# A helical minibinder against a Bacillales single-stranded DNA-binding protein

The surface covered by the binder was a stretch of β-strands and adjoining loops on the single-stranded DNA-binding protein from Bacillales, where aromatic and aliphatic side chains lay among charged ones. The binder, 63 residues long, set two helices against it.

Target sequence: MNQVALVGRITKDPILRRISEGRMQTSIILAVNRNFKNQNGEVDTDFVLCTMWGKTAENTAKHCGKGSLIGVGGRIQSRTYEREDKSRVYVTEVIGEDIRFISTKERKNTNLYGEPAVTEQQQEESNAKQHFNLPEREKEGLPIF

Starting binder: SELEYYQERYLEFEEAGRDYYRELRASGEQSEANTSRQERNHLRDVANFRDFVEAPERAVRAQ

The predicted pose of the binder on its target:
């Protein structure tokens, strides 16, 4: 038996992607509050990556924006890949199979496909950088999961 | 590439955490010190995951 059930809030408008084989994919990061307080009286939040495929991905991206409260029913998938040094990376992911839209919020960005949809003709102005100057991110001052 | 896929995910995790804790600060539902601690812990976890995925120094140890 491999079954996961989560209830949480979407932390960003979902981005719908077309994968090389023509399948639709979206990933969301779900903010899931723990149901207990820590030693400081705070409720900690788990940020959980959930990946959806096909029609489920399309429906989630179309119907949900940041702050939407959803239920995710699915499974854990273990995945591996090789780094350039041939060492193996093991990643454990949540695959969302059944999504319940409990309380949805509208997207701010109506473009489901995000920034990569900018065309060459529109890009000639070079002032179309929506994602700001990504190269400014300092490694020293930038904590990563 | 799988590396590029996970690099994009790191940026999304970082942004999600920063946005979440910005809103939590604005709500006033808990102290700024507690919220800042939770944010630092989240960002540290993001950094650890990035290092785990990108650990190219592991290849150097092969010799």

All structures and outcomes here came from predicting and scoring complexes, and none was checked by experiment. Each round made one substitution in the parent sequence, meaning the best binder up to that point, and was judged against it.

## Charged contacts and the target's C-terminal tail

Round 1, Glu23Lys, reversed a helix 1 charge that had formed a salt bridge with target Lys66. The predicted effect was negative. The binder could no longer be placed reliably, plausibly because an attractive pair had become two repelling lysines.

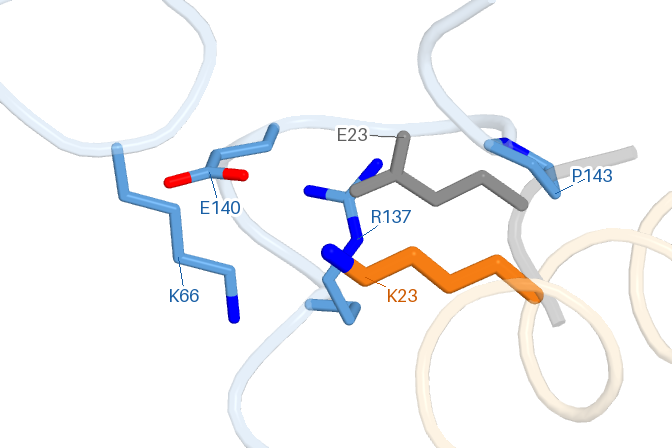
Glu23Lys, with the old side chain gray, the new one orange, and target residues, including Lys66, blue. Each close-up shows one of several predicted models, with close polar atoms joined by dashes; the text counts only contacts that most of the models share.

In round 2, Ala47Phe enlarged a helix 2 residue that had no consistent partner on the target. It was computed to be unfavorable, and the binding geometry became uncertain. The ring may have lacked room, though the contacts offered no explanation.

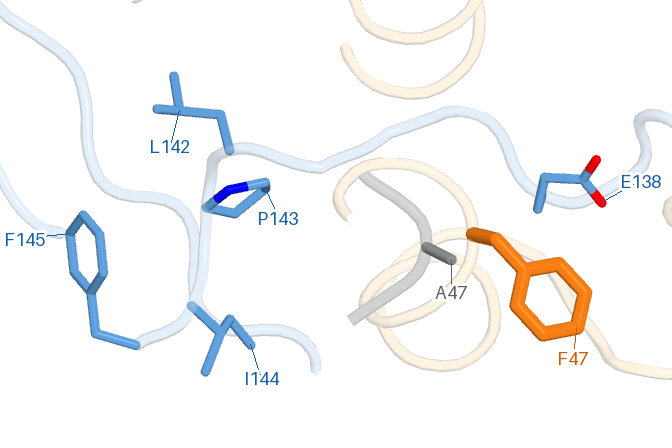
Ala47Phe with target Glu138 and Leu142 through Phe145.

Round 3 tried Arg9Met, where the arginine had rested against target Leu49, close to the like charge of target Arg17. The score was essentially unchanged. Methionine kept the Leu49 contact, but the binder moved and its Tyr5 lost a hydrogen bond to target Ser27, perhaps offsetting any relief from repulsion.

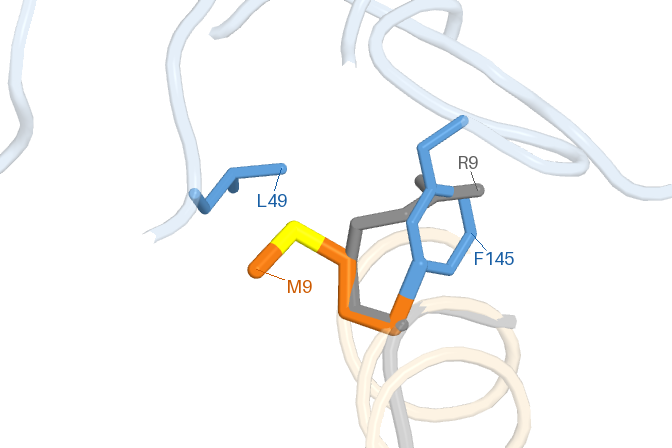
Arg9Met with target Leu49 and Phe145, the old binder overlaid on the new pose.

Binder Asp45 only grazed target Ile144 and Phe145, and round 4 made Asp45Tyr. The modelled interaction got weaker. No dependable arrangement emerged, suggesting that a large ring was hard to accommodate beside the tail.

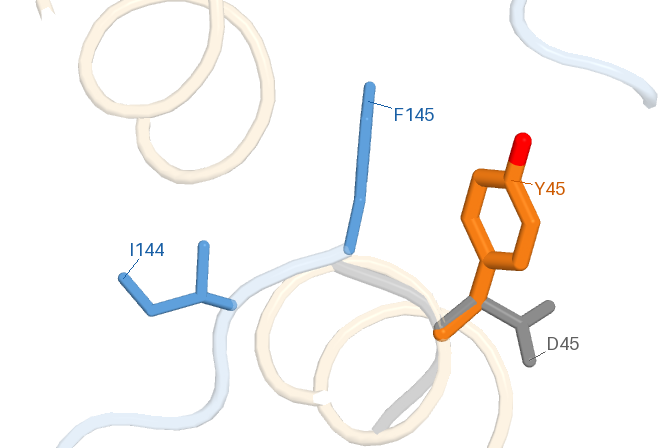
Asp45Tyr overlaid on the earlier pose, with target Ile144 and Phe145.

Round 5 replaced the same lightly engaged aspartate through Asp45Ser. The predicted effect was neutral, and the starting binder remained the parent sequence. The binder shifted, and serine found no lasting partner. The charge therefore seemed dispensable, leaving bulk as the likelier problem with tyrosine.

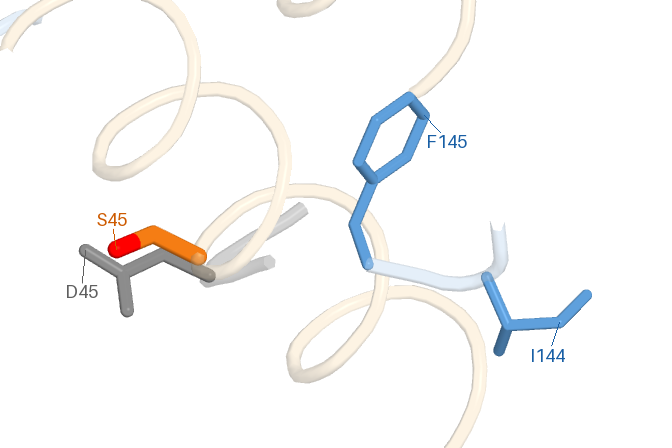
Asp45Ser with target Ile144 and Phe145.

## The strands around target Tyr81

Round 6 introduced Pro56Met late in helix 2, where proline had just brushed target Asp85. The modelled interaction got much stronger, and the substitution was carried forward. Methionine lay against target Tyr81 and the binder resettled: its Tyr5 gained hydrogen bonds to target Thr51 and Glu93, and its Arg9 met target Ser27. Meanwhile binder Glu2 and Tyr6 left target Tyr81, and Tyr6 also left target Val91. A flexible, nonpolar side chain probably suited the aromatic face, and removing proline may also have steadied the helix.

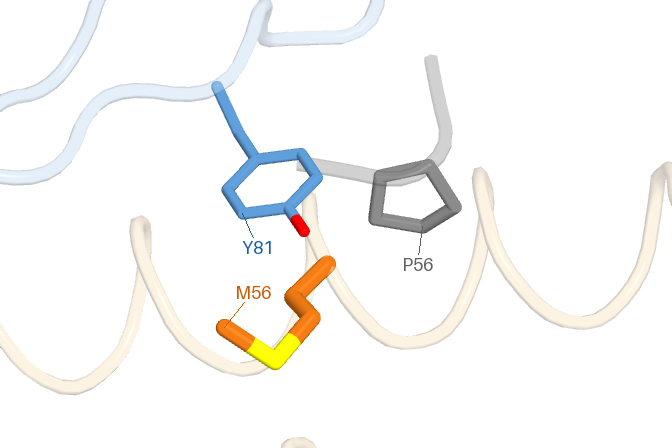
Pro56Met with target Tyr81, the old binder overlaid on the new pose.

In round 7, Phe52Tyr added a hydroxyl to a ring nestled among target Arg79, Thr80, Tyr81, Val89 and Val91. The variant was level with the parent sequence by the score and was not kept. Tyrosine retained those neighbors, so the ring appeared to be what mattered. As the binder shifted, its Tyr6 gained packing and a hydrogen bond with target Arg79, while its Tyr5 lost the bond to target Glu93.

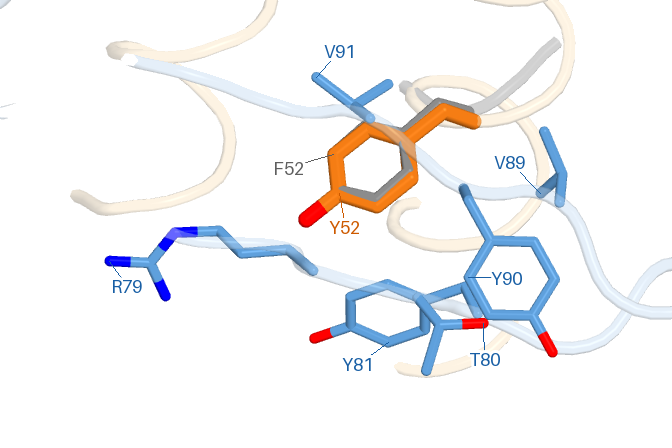
Phe52Tyr with target Arg79 through Tyr81 and Val89 through Val91.

## The target's tail and the Phe47 patch

Round 8, Glu14Tyr, replaced a helix 1 glutamate that had scarcely reached target Arg137. It was computed to be favorable and joined the parent sequence. Tyrosine settled against target Phe145, and this aromatic packing presumably offered more than the marginal contact between charges had.

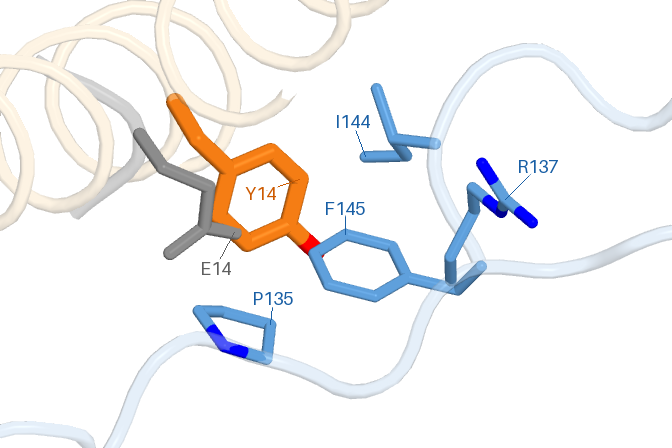
Glu14Tyr with target Pro135, Arg137, Ile144 and Phe145.

Binder His42 leaned on target Phe47 from helix 2, and round 9 made His42Ile. The result was far inferior by the score. Isoleucine still touched Phe47; elsewhere, binder Leu11 gained contact with target Phe132 and binder Tyr20 lost its packing against target Thr45. A β-branched residue may have fitted less well than a flat ring, but these changes hardly accounted for so large a drop.

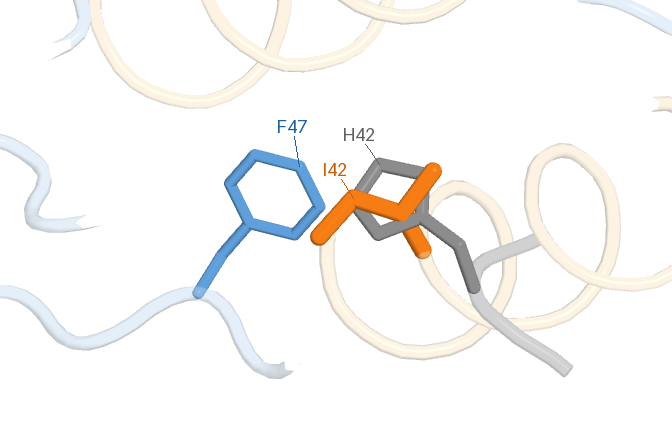
His42Ile with target Phe47.

Round 10 tested Arg50Lys, where arginine had lain against target Ile144 and hydrogen-bonded to its backbone. The modelled interaction held about steady, and arginine stayed. Lysine gave up both contacts and only skimmed target Leu134, which suggested that this hold on the tail contributed little.

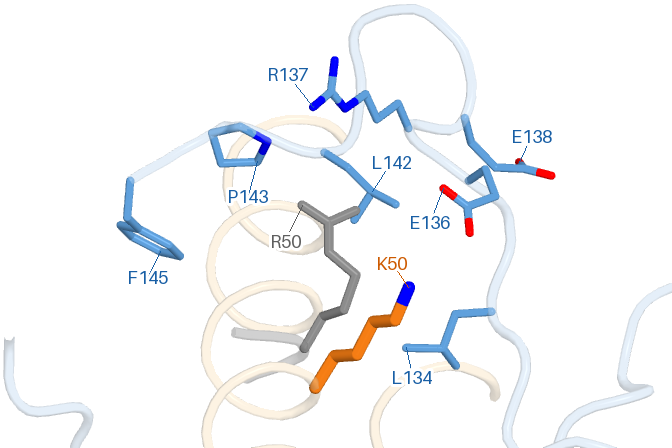
Arg50Lys with target tail residues including Leu134, Pro143 and Phe145.

In round 11, Tyr20Phe removed the hydroxyl from a helix 1 residue that had hydrogen-bonded to target Thr45 and covered both it and target Phe47. The predicted effect was positive, so phenylalanine was retained. The ring kept both packing partners without the hydrogen bond. Burying a hydroxyl costs it its contacts with water, and here the bond may not have repaid that cost.

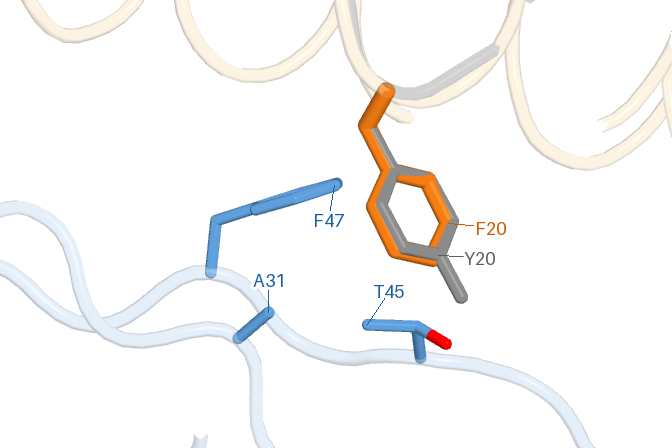
Tyr20Phe with target Ala31, Thr45 and Phe47, the old binder overlaid on the new pose.

Round 12 made Tyr14Thr, at a tyrosine that by then rested on target Phe132. The modelled interaction got weaker. Threonine made no persistent contact, the binder moved, and its Arg50 parted from target His131. Like glutamate before it, threonine probably lacked the broad nonpolar surface needed to engage the tail's phenylalanines.

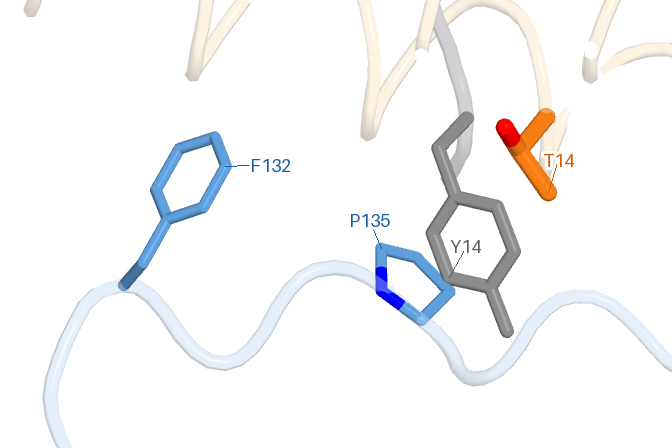
Tyr14Thr with target Phe132 and Pro135.

With His42Tyr, round 13 returned to the histidine against target Phe47. The substitution was computed to be strongly unfavorable. Tyrosine preserved that contact, binder Asn34 gained a hydrogen bond to target Glu42, binder Leu43 met target Glu138, and binder Arg50 lost target His131. Again the contacts left the size of the loss unexplained. Since both an aliphatic residue and a larger aromatic fared badly, histidine's compact, polar ring seemed particularly suited to the site.

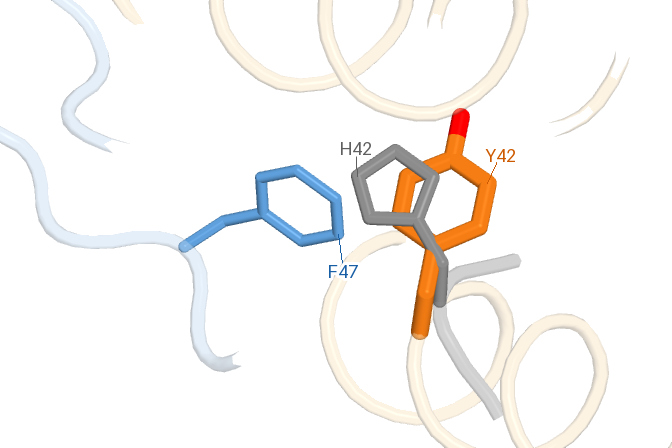
His42Tyr with target Phe47.

## Polar contacts along the strands and loops

Round 14, Gln38Asn, shortened a helix 2 side chain that had run alongside target Asp44 and hydrogen-bonded to the backbone of target Thr45. The variant was inferior by the score. Asparagine bonded to Asp44 instead, and binder Arg50 lost touch with target His131. Glutamine's extra methylene was probably needed to reach the backbone.

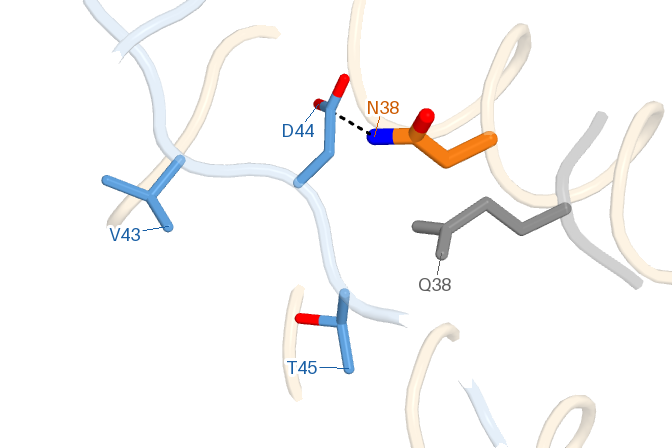
Gln38Asn with target Val43, Asp44 and Thr45.

In round 15, Tyr5Asp replaced the tyrosine that had hydrogen-bonded to target Thr51 and Glu93. The predicted effect was negative. Aspartate formed a salt bridge with target Arg17 and a hydrogen bond with target Gln25, and the interface rearranged. Binder Arg9 left the vicinity of Arg17 for tyrosine's former partners, while binder Glu12 lost its own salt bridge to Arg17. Along the tail, binder Leu43 gained target Pro143 and binder Arg50 lost target His131. The new pairings apparently did not make up for the lost ring and displaced contacts.

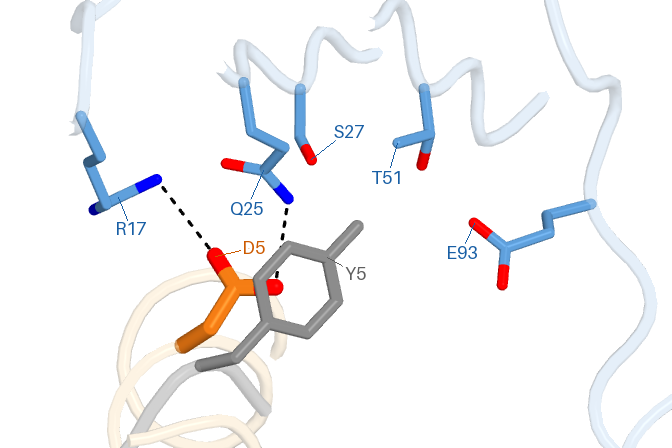
Tyr5Asp with target Arg17, Gln25, Ser27, Thr51 and Glu93.

Round 16 brought Asn48Ser, where asparagine had hydrogen-bonded to target Arg83 and the backbone of target Tyr90. It was computed to be neutral and was not adopted. Serine made only glancing contact with target Arg83 and Val89, while binder Phe52 gained packing against target Tyr90, which may have compensated.

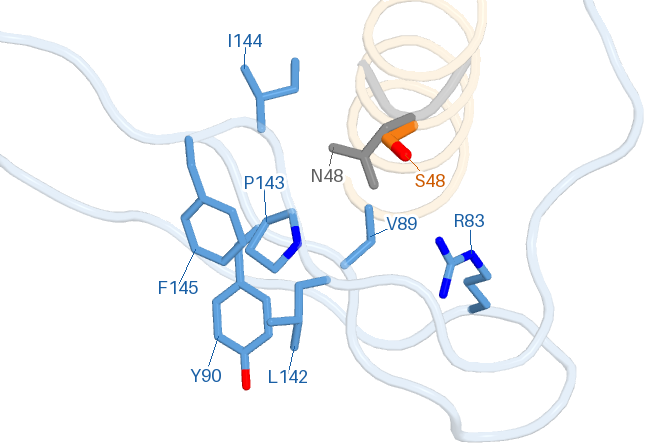
Asn48Ser with target residues including Arg83, Val89 and Tyr90.

Round 17, Glu2Asp, shortened the acid paired with target Arg79. The score hardly moved, and the parent sequence stood. Aspartate kept the salt bridge, suggesting that either length served. Binder Tyr6 also came against Arg79, while binder Arg58 lost its salt bridge to target Glu84.

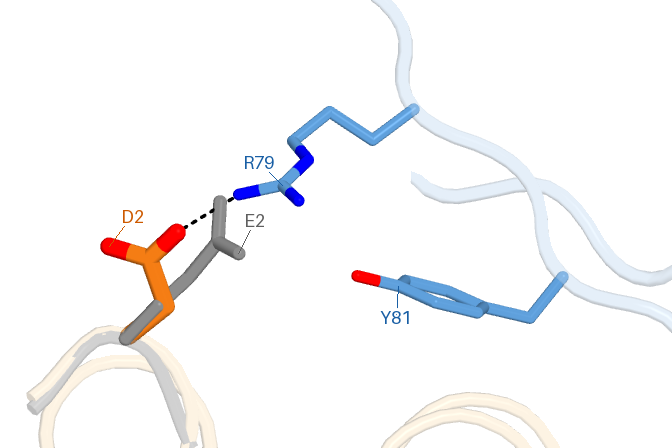
Glu2Asp with target Arg79 and Tyr81.

## The whole interface

The best design combined Glu14Tyr+Tyr20Phe+Pro56Met. It was far superior to the start by the score, and its interface was predicted with confidence.

Final binder: SELEYYQERYLEFYEAGRDFYRELRASGEQSEANTSRQERNHLRDVANFRDFVEAMERAVRAQ

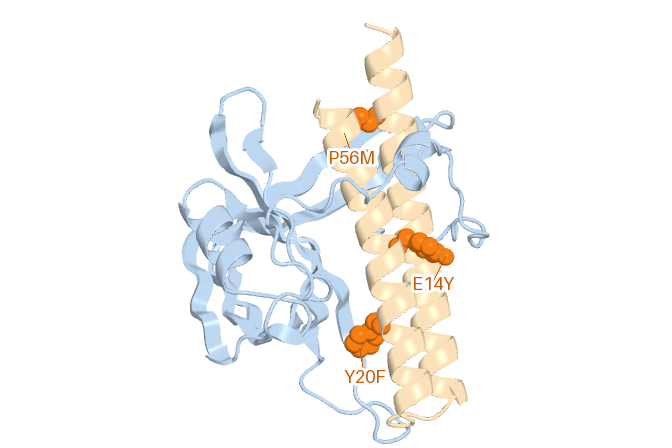
The final complex, with the target pale blue, the binder pale orange, and the side chains of Glu14Tyr+Tyr20Phe+Pro56Met as orange spheres.

The predictions favored covering the target's aromatic residues. Binder Met56 against target Tyr81 gave the largest gain, beside a ring at binder position 52 that could be phenylalanine or tyrosine. Target Phe47 was best served by binder Phe20 and His42. A ring at binder position 14 suited the tail's phenylalanines, although its partner varied between models.

Among the binder's polar contacts, the predictions favored Tyr5 for target Thr51 and Glu93, an acid at position 23 for target Lys66, and the full reach of Gln38 toward the target backbone. They tolerated shorter polar side chains at binder positions 2, 45, 48 and 50. They argued against reversing the charge at 23, against bulky rings at 45 or 47 in the starting binder, and most strongly against exchanging His42 for isoleucine or tyrosine.